Client: An arginine on a target loop meets side chains from two helices of my 87-residue minibinder. The target is a GRAM domain-containing protein from Actinomycetes.

Target sequence: MNNGDHVVLRAMANLWRGAESVGGRLTLTDQHLSFRAHALNLQTAPLDIPVGQIVGTRKYRNMGFVPNGLAVLTRDGVEYRFVVRKRDRWIERLAELTS

Starting binder: MSIEEAVKELREDFQEVIDQMEKFQKKNKPVKLVLKEFKKSLKKFEKYASKGDLKKIRKEIKRMEKYFFIFVSLVDDDDDDDDDDDD

This is the structural model for those sequences.
Amino acid sequence: MNNGDHVVLRAMANLWRGAESVGGRLTLTDQHLSFRAHALNLQTAPLDIPVGQIVGTRKYRNMGFVPNGLAVLTRDGVEYRFVVRKRDRWIERLAELTS
Amino acid sequence: MSIEEAVKELREDFQEVIDQMEKFQKKNKPVKLVLKEFKKSLKKFEKYASKGDLKKIRKEIKRMEKYFFIFVSLVDDDDDDDDDDDD
């Protein structure tokens, strides 16, 4: 019951890594947006994005027409593409932490 | 981490998805169908986990990830009265 990063949101999500997606947990804290692939998947390096590196978010359509994607854009021009429930809530919380 | 610990964590995450799907199955018949398949895959996952069959475990994980993708497409469009901005 001690000090630690304050978890703002945590949910299952898929992350696109090139042409393949990987399921895992997406966690937003006061300091980071972090993704950890589920154990027993093919290992994917942990993803930790400091909130200060996030410049925006957008909804996107998978395969051109499936409207279930959330993209997170970073200062270095990289776009991380997730599939997650309640995208508006993630967008709202990310906007609060990055403004 | 042990296979048993990994299976436990995955079960927890997949159960949370099941709980979410159950909220929508009365109002969204396609979600009811996806939930049925998701539960079937989870049952196979449990069987293969007890045998330590990593290849089949991974197959069922990938199948459940696909059903999760479908579930998100079915619910957020239907139950999200917020604006869907297609721009």

Consultant: That is the target's Arg85, at one end of a site running across strand residues Val83 and Met12 to a loop bearing His38 and Leu40. All structures and binding effects here are computed, not measured. Each variant is compared with the parent, the best design so far.

Client: What does isoleucine 3 to valine do?

Consultant: Predicted binding is unchanged, so the parent stays. In binder helix 1, Ile3 has no steady target contact, and the smaller valine only grazes target Leu40.

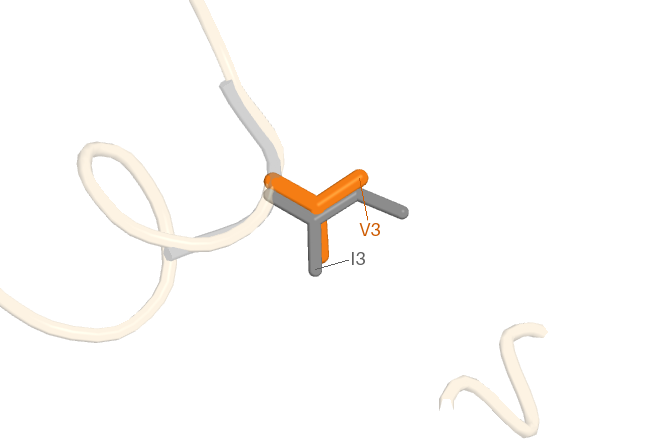
Isoleucine 3 to valine, old side chain gray and new orange; target residues, blue in close-ups, are too distant to appear. Only one of the repeated predictions is pictured each time, with dashes for its possible hydrogen bonds; some don't hold up in repeat predictions, and the text doesn't count them.

Client: And leucine 10 to isoleucine?

Consultant: Predicted affinity increases, and this variant becomes the parent. Both side chains rest against target His38 and Leu40 from helix 1, while binder Glu65 loses a hydrogen bond to target Asn41. Isoleucine's branching may fit this loop better, but the contacts don't explain the gain.

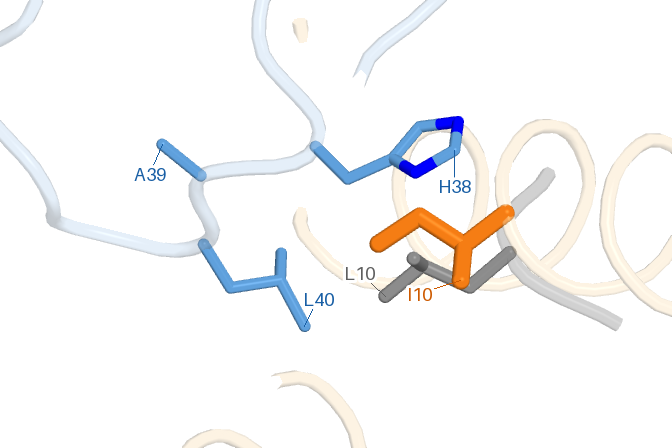
Leucine 10 to isoleucine, with target His38, Ala39 and Leu40.

Client: What about arginine 58 to asparagine?

Consultant: Predicted binding holds level, and the parent stays. From helix 3, asparagine keeps the hydrogen bond to the target's Leu40 backbone, adds one to Asn41, and trades packing against Leu42 for Ala39 and Leu40. Backbone hydrogen bonds lost at binder Glu65 and Phe69 may offset this.

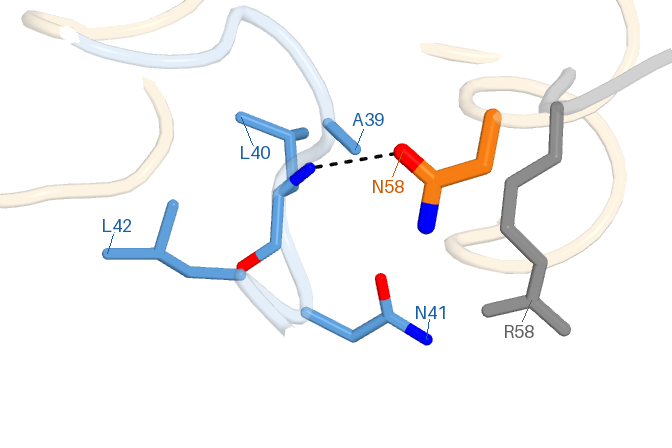
Arginine 58 to asparagine, with target Ala39, Leu40, Asn41 and Leu42.

Client: Alanine 6 to glutamate, phenylalanine 68 to alanine and phenylalanine 69 to tyrosine together?

Consultant: Predicted binding is greatly reduced, and the set is dropped. In helix 3, binder Phe68 covers target Met12, Ala13, Asn14 and Val83, whereas alanine reaches only Met12. Binder Tyr69 hydrogen-bonds to target Asn62 but loses Val66 and Asn68; binder position 6 still meets target Leu40. Stripping the ring from those strands is a plausible cause, though not isolated.

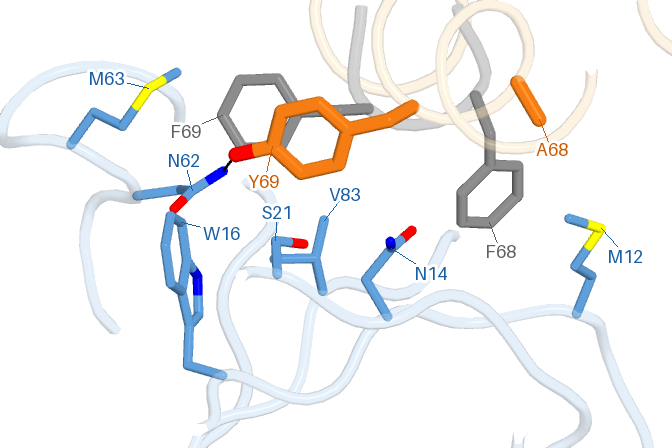
Phenylalanine 68 to alanine and phenylalanine 69 to tyrosine, with target Met12, Asn14, Asn62 and Val83.

Client: How about glutamate 12 to asparagine, phenylalanine 69 to methionine and aspartate 79 to leucine?

Consultant: No change in binding is expected, so none is kept. Binder position 12 loses its salt bridge to target Arg25, Met69 lies against target Trp16 and Val83, and Leu79, in the binder's acidic tail, brushes target Lys86. That salt bridge seems dispensable in this combination.

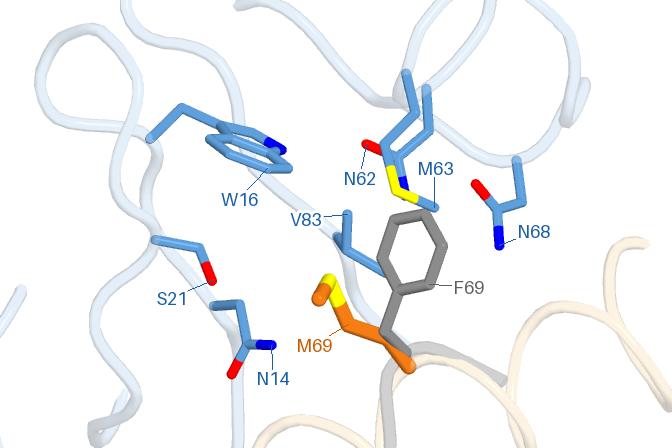
Phenylalanine 69 to methionine, with target Trp16, Asn62, Met63 and Val83.

Client: Glutamate 65 to phenylalanine, phenylalanine 71 to tryptophan and valine 72 to tryptophan?

Consultant: This set is expected to hurt binding severely and is discarded. In the parent's helix 3, Glu65 hydrogen-bonds to target Asn14 and Gly23, while Phe71 and Val72 meet target Arg85. The variant cannot be placed reliably, so its contacts are unknown; the added bulk may crowd the interface.

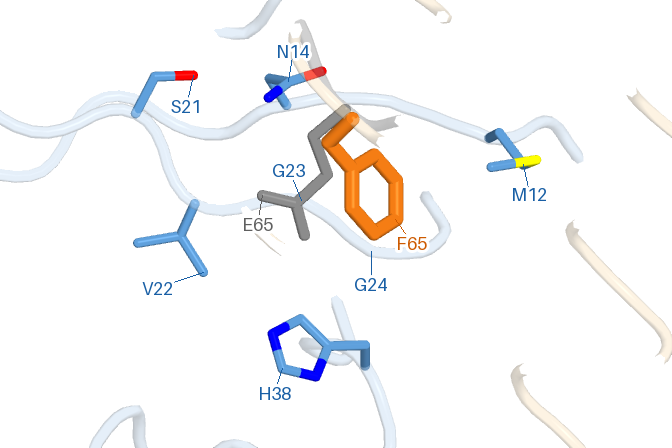
Glutamate 65 to phenylalanine, with target Met12, Asn14, Gly23 and His38.

Client: What does aspartate 79 to glutamate do?

Consultant: Predicted affinity stays about the same, as does the parent. The tail aspartate has no steady partner, and the longer acid only skims target Arg85.

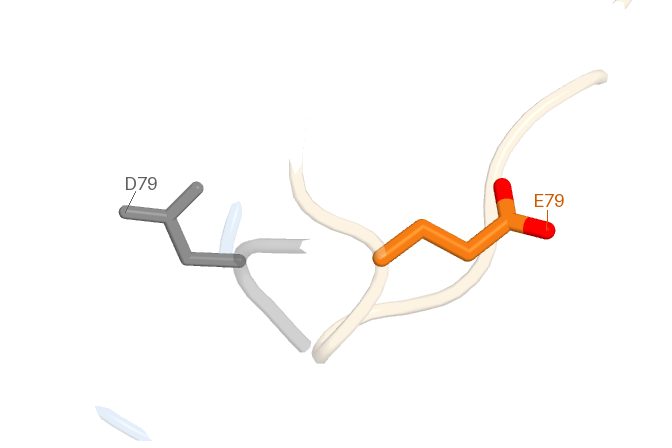
Aspartate 79 to glutamate, the old binder overlaid on the new pose, with no target residue near enough to draw.

Client: And aspartate 76 to asparagine?

Consultant: Predicted binding is unchanged, and it isn't kept. Charged or neutral, this tail residue makes only glancing contact with target Arg85.

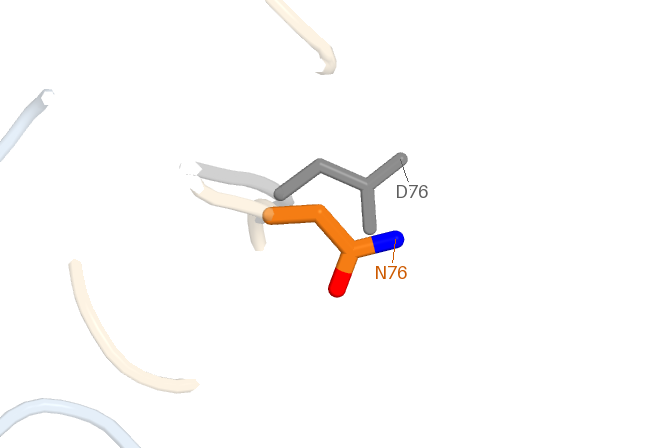
Aspartate 76 to asparagine, with no target residue near enough to draw.

Client: Glutamate 65 to phenylalanine, lysine 66 to alanine and phenylalanine 69 to methionine?

Consultant: They leave predicted affinity level, so the parent stays. The pose shifts, and binder Phe65 exchanges glutamate's hydrogen bonds for packing against target Met12, Gly23, Gly24 and His38. Binder Met69 meets target Asn14, Ser21, Pro67 and Val83, while binder position 66 remains unengaged. Glycines lack side chains, which may leave room for the ring.

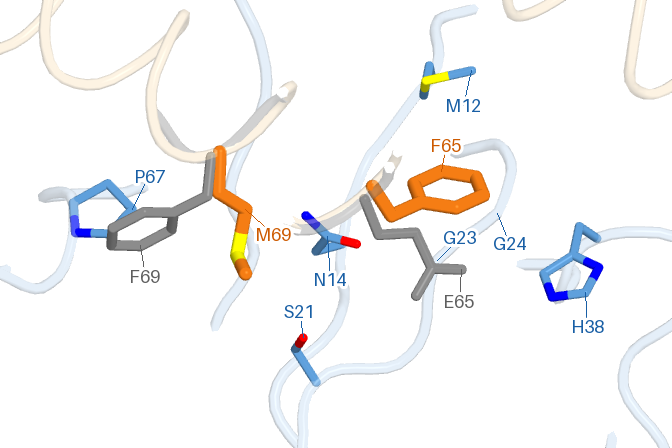
Glutamate 65 to phenylalanine and phenylalanine 69 to methionine, with target Met12, Gly23, His38 and Pro67.

Client: What about aspartate 13 to asparagine?

Consultant: It is expected neither to help nor to hurt, and isn't kept. This helix 1 position retains its hydrogen bond to target His38, and its salt bridge with target Arg25 becomes a hydrogen bond. Binder Glu16 now pairs with that arginine, perhaps compensating.

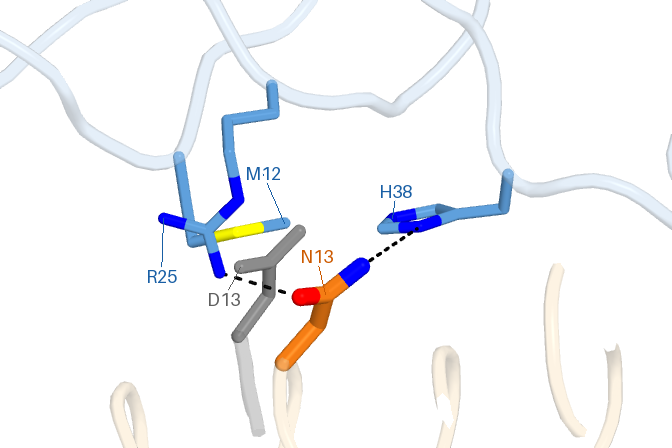
Aspartate 13 to asparagine, with target Met12, Arg25 and His38.

Client: Lysine 29 to proline, valine 75 to threonine and aspartate 78 to leucine?

Consultant: Predicted affinity decreases, and the set is dropped. Binder Thr75 hydrogen-bonds to target Arg85 where valine packed against it. Binder Leu78 removes a like charge near target Asp88 but scarcely reaches Arg85. Position 29 has no steady target contact either way, though proline could disturb binder helix 2. No single cause is isolated.

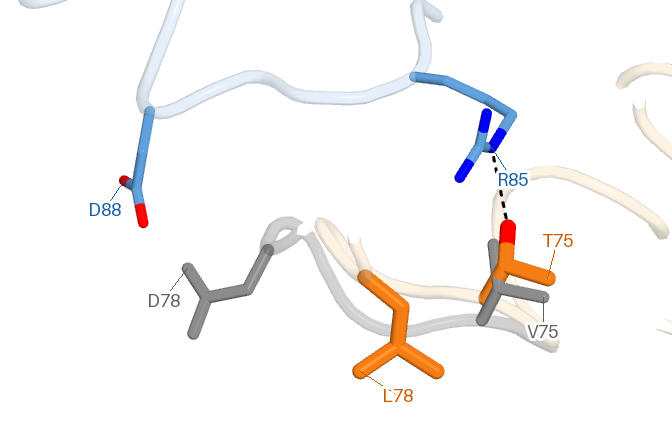
Valine 75 to threonine and aspartate 78 to leucine, with target Arg85 and Asp88.

Client: Phenylalanine 68 to tryptophan, phenylalanine 69 to methionine and aspartate 77 to proline?

Consultant: Together they are predicted to diminish binding, so the parent stays. Binder Trp68 adds target Val84, Met69 gives up target Asn62, Met63, Val66 and Asn68, and Pro77 grazes target Asn68 instead of Arg87. Binder Gln20 and Glu65 lose hydrogen bonds to target Arg85 and Asn14, respectively, suggesting poorer seating.

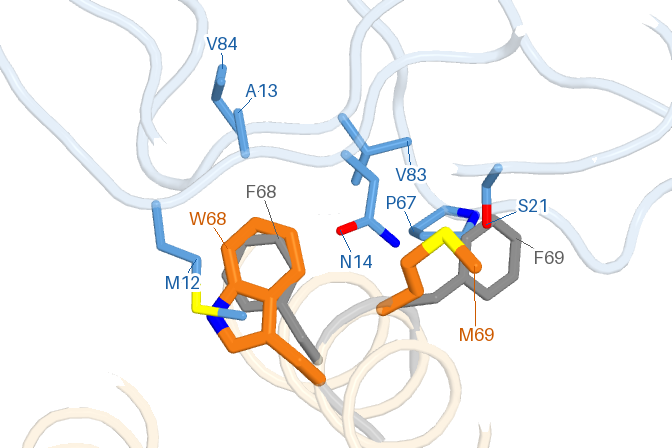
Phenylalanine 68 to tryptophan and phenylalanine 69 to methionine, with target Met12, Asn14, Val83 and Val84.

Client: Phenylalanine 14 to isoleucine, arginine 58 to asparagine and aspartate 77 to tryptophan?

Consultant: Predicted binding is improved, and all three enter the parent. Binder Asp77 only brushes target Arg87, whereas Trp77 lies against target Phe65, Val66 and Pro67, a nonpolar loop patch suited to a broad ring. Binder Ile14 keeps target Met12 but loses His38, and binder Asn58 again engages target Ala39, Leu40 and Asn41. Since Asn58 alone is neutral, tryptophan is an attractive explanation, but its effect isn't isolated.

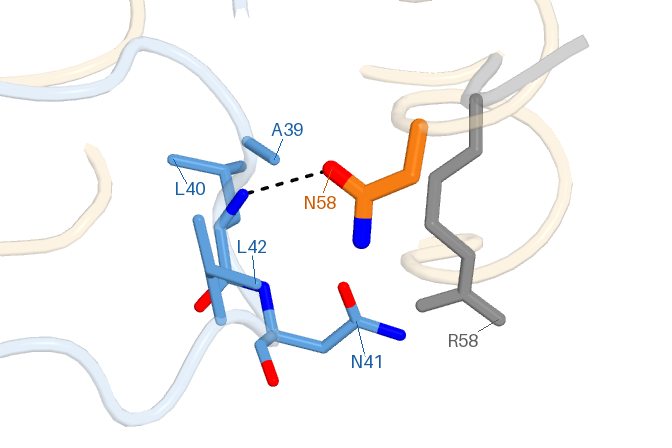
Arginine 58 to asparagine, with target Ala39, Leu40, Asn41 and Leu42.

Client: What does phenylalanine 24 to methionine do?

Consultant: Modelled affinity is about the same, and it isn't kept. Either side chain, on helix 1, just brushes target Arg85.

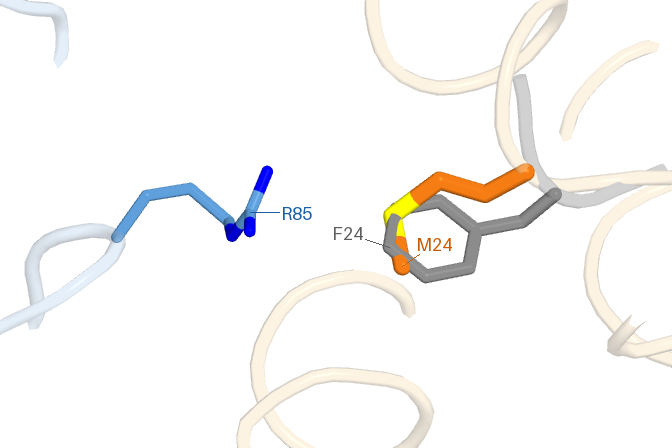
Phenylalanine 24 to methionine, with target Arg85.

Client: And phenylalanine 68 to tryptophan alone?

Consultant: Predicted affinity decreases sharply, so phenylalanine stays. Tryptophan keeps target Met12, Ala13 and Asn14 and adds Val83, but binder Ile14, Phe69 and Val72 lose target Met12, Asn62 and Val83, respectively. The larger ring probably displaces its neighbours.

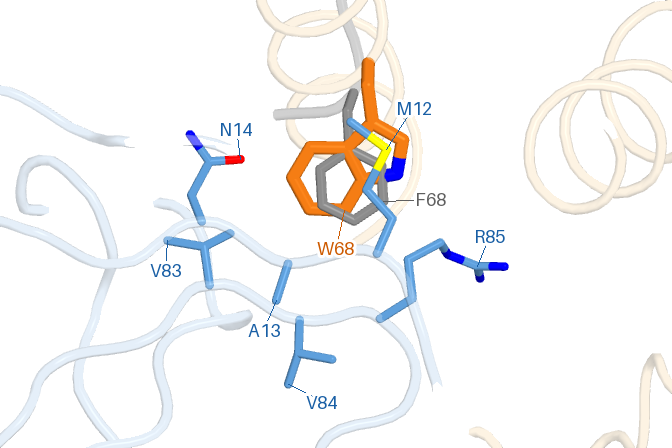
Phenylalanine 68 to tryptophan, with target Met12, Ala13, Asn14 and Val83.

Client: How about aspartate 84 to glycine?

Consultant: No effect on binding is predicted, and the parent stays. This tail position has no lasting target contact before or after.

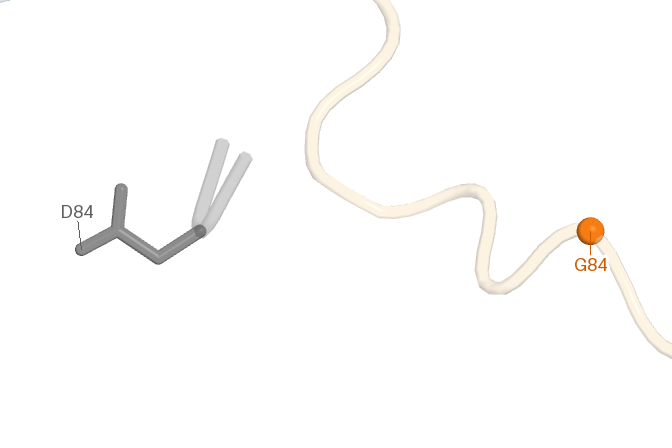
Aspartate 84 to glycine, the old binder overlaid on the new pose, with no target residue near enough to draw.

Client: Isoleucine 14 to phenylalanine, glutamate 65 to phenylalanine and phenylalanine 69 to methionine?

Consultant: Predicted binding is unchanged, and none is kept. Binder position 14 still meets target Met12, and binder Phe65 again replaces hydrogen bonds with packing around target Gly23. Binder Met69 keeps target Val83 while exchanging Asn62 and Met63 for Asn14 and Trp16. These trades apparently balance.

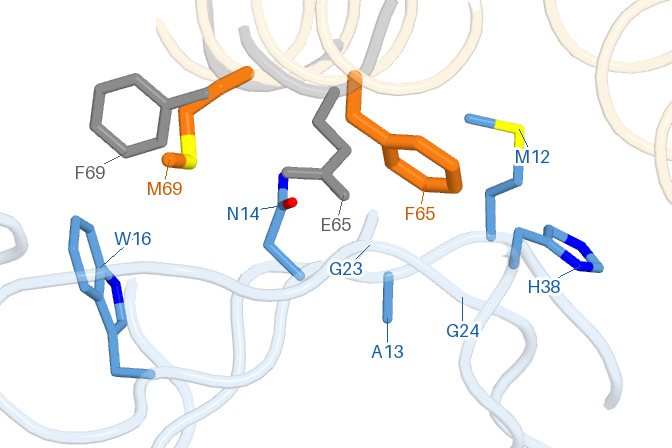
Glutamate 65 to phenylalanine and phenylalanine 69 to methionine, with target Met12, Asn14, Trp16 and Gly23.

Client: Isoleucine 3 to valine, phenylalanine 68 to tryptophan and serine 73 to alanine?

Consultant: These substitutions are expected to hurt binding and are dropped. Binder position 3 still grazes target Leu40, and Ala73 loses serine's hydrogen bond to target Asn68. Binder Trp68 adds target Val83 and Val84, while binder Ile14 again loses target Met12. Tryptophan is the likeliest cause, given its effect alone.

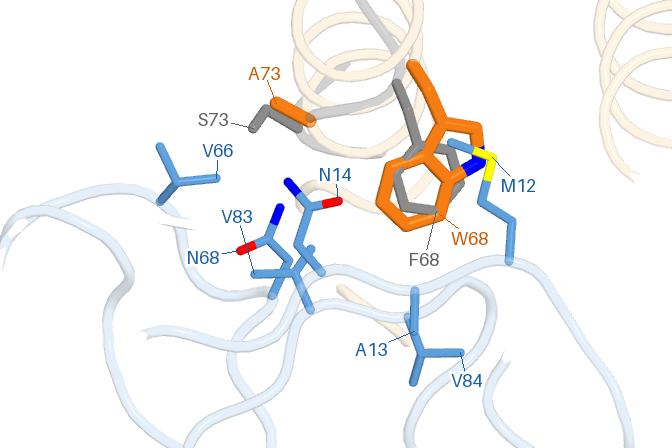
Phenylalanine 68 to tryptophan and serine 73 to alanine, with target Met12, Asn68, Val83 and Val84.

Client: Which design is best overall?

Consultant: The current parent, predicted to bind better than the start. It carries leucine 10 to isoleucine, phenylalanine 14 to isoleucine, arginine 58 to asparagine and aspartate 77 to tryptophan.

Final binder: MSIEEAVKEIREDIQEVIDQMEKFQKKNKPVKLVLKEFKKSLKKFEKYASKGDLKKINKEIKRMEKYFFIFVSLVDWDDDDDDDDDD

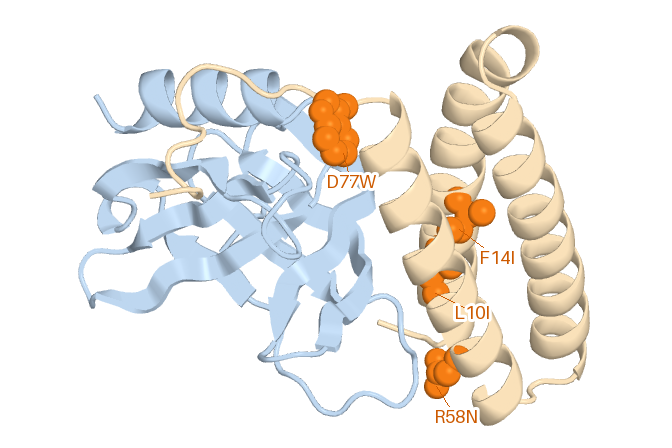
The final complex, target pale blue and binder pale orange, with side chains differing from the start as orange spheres.

Client: So what does this target want from a binder?

Consultant: The predictions favor a closely fitted nonpolar centre: binder Phe68 over target Met12, Ala13 and Asn14, with Ile14 and Val17 beside target Met12, and Phe69 and Val72 on target Val83. At the target's His38 to Asn41 loop, they favor isoleucine over leucine at binder position 10 and accept asparagine or arginine at 58. Binder Phe71, Val72 and Val75 supply nonpolar packing for target Arg85, and the best design lays Trp77 on the target's Phe65 to Pro67 patch.

Acids on helix 1 complement target Arg25, though individual salt bridges appear replaceable. Phenylalanine at binder position 65 is tolerated alongside methionine at 69, and single substitutions at loosely engaged positions change little. The predictions argue most clearly against tryptophan at 68. With less certainty about the cause, they also disfavor the combinations that remove that position's ring, enlarge 65, 71 and 72 together, or join Pro29 with Thr75 and Leu78.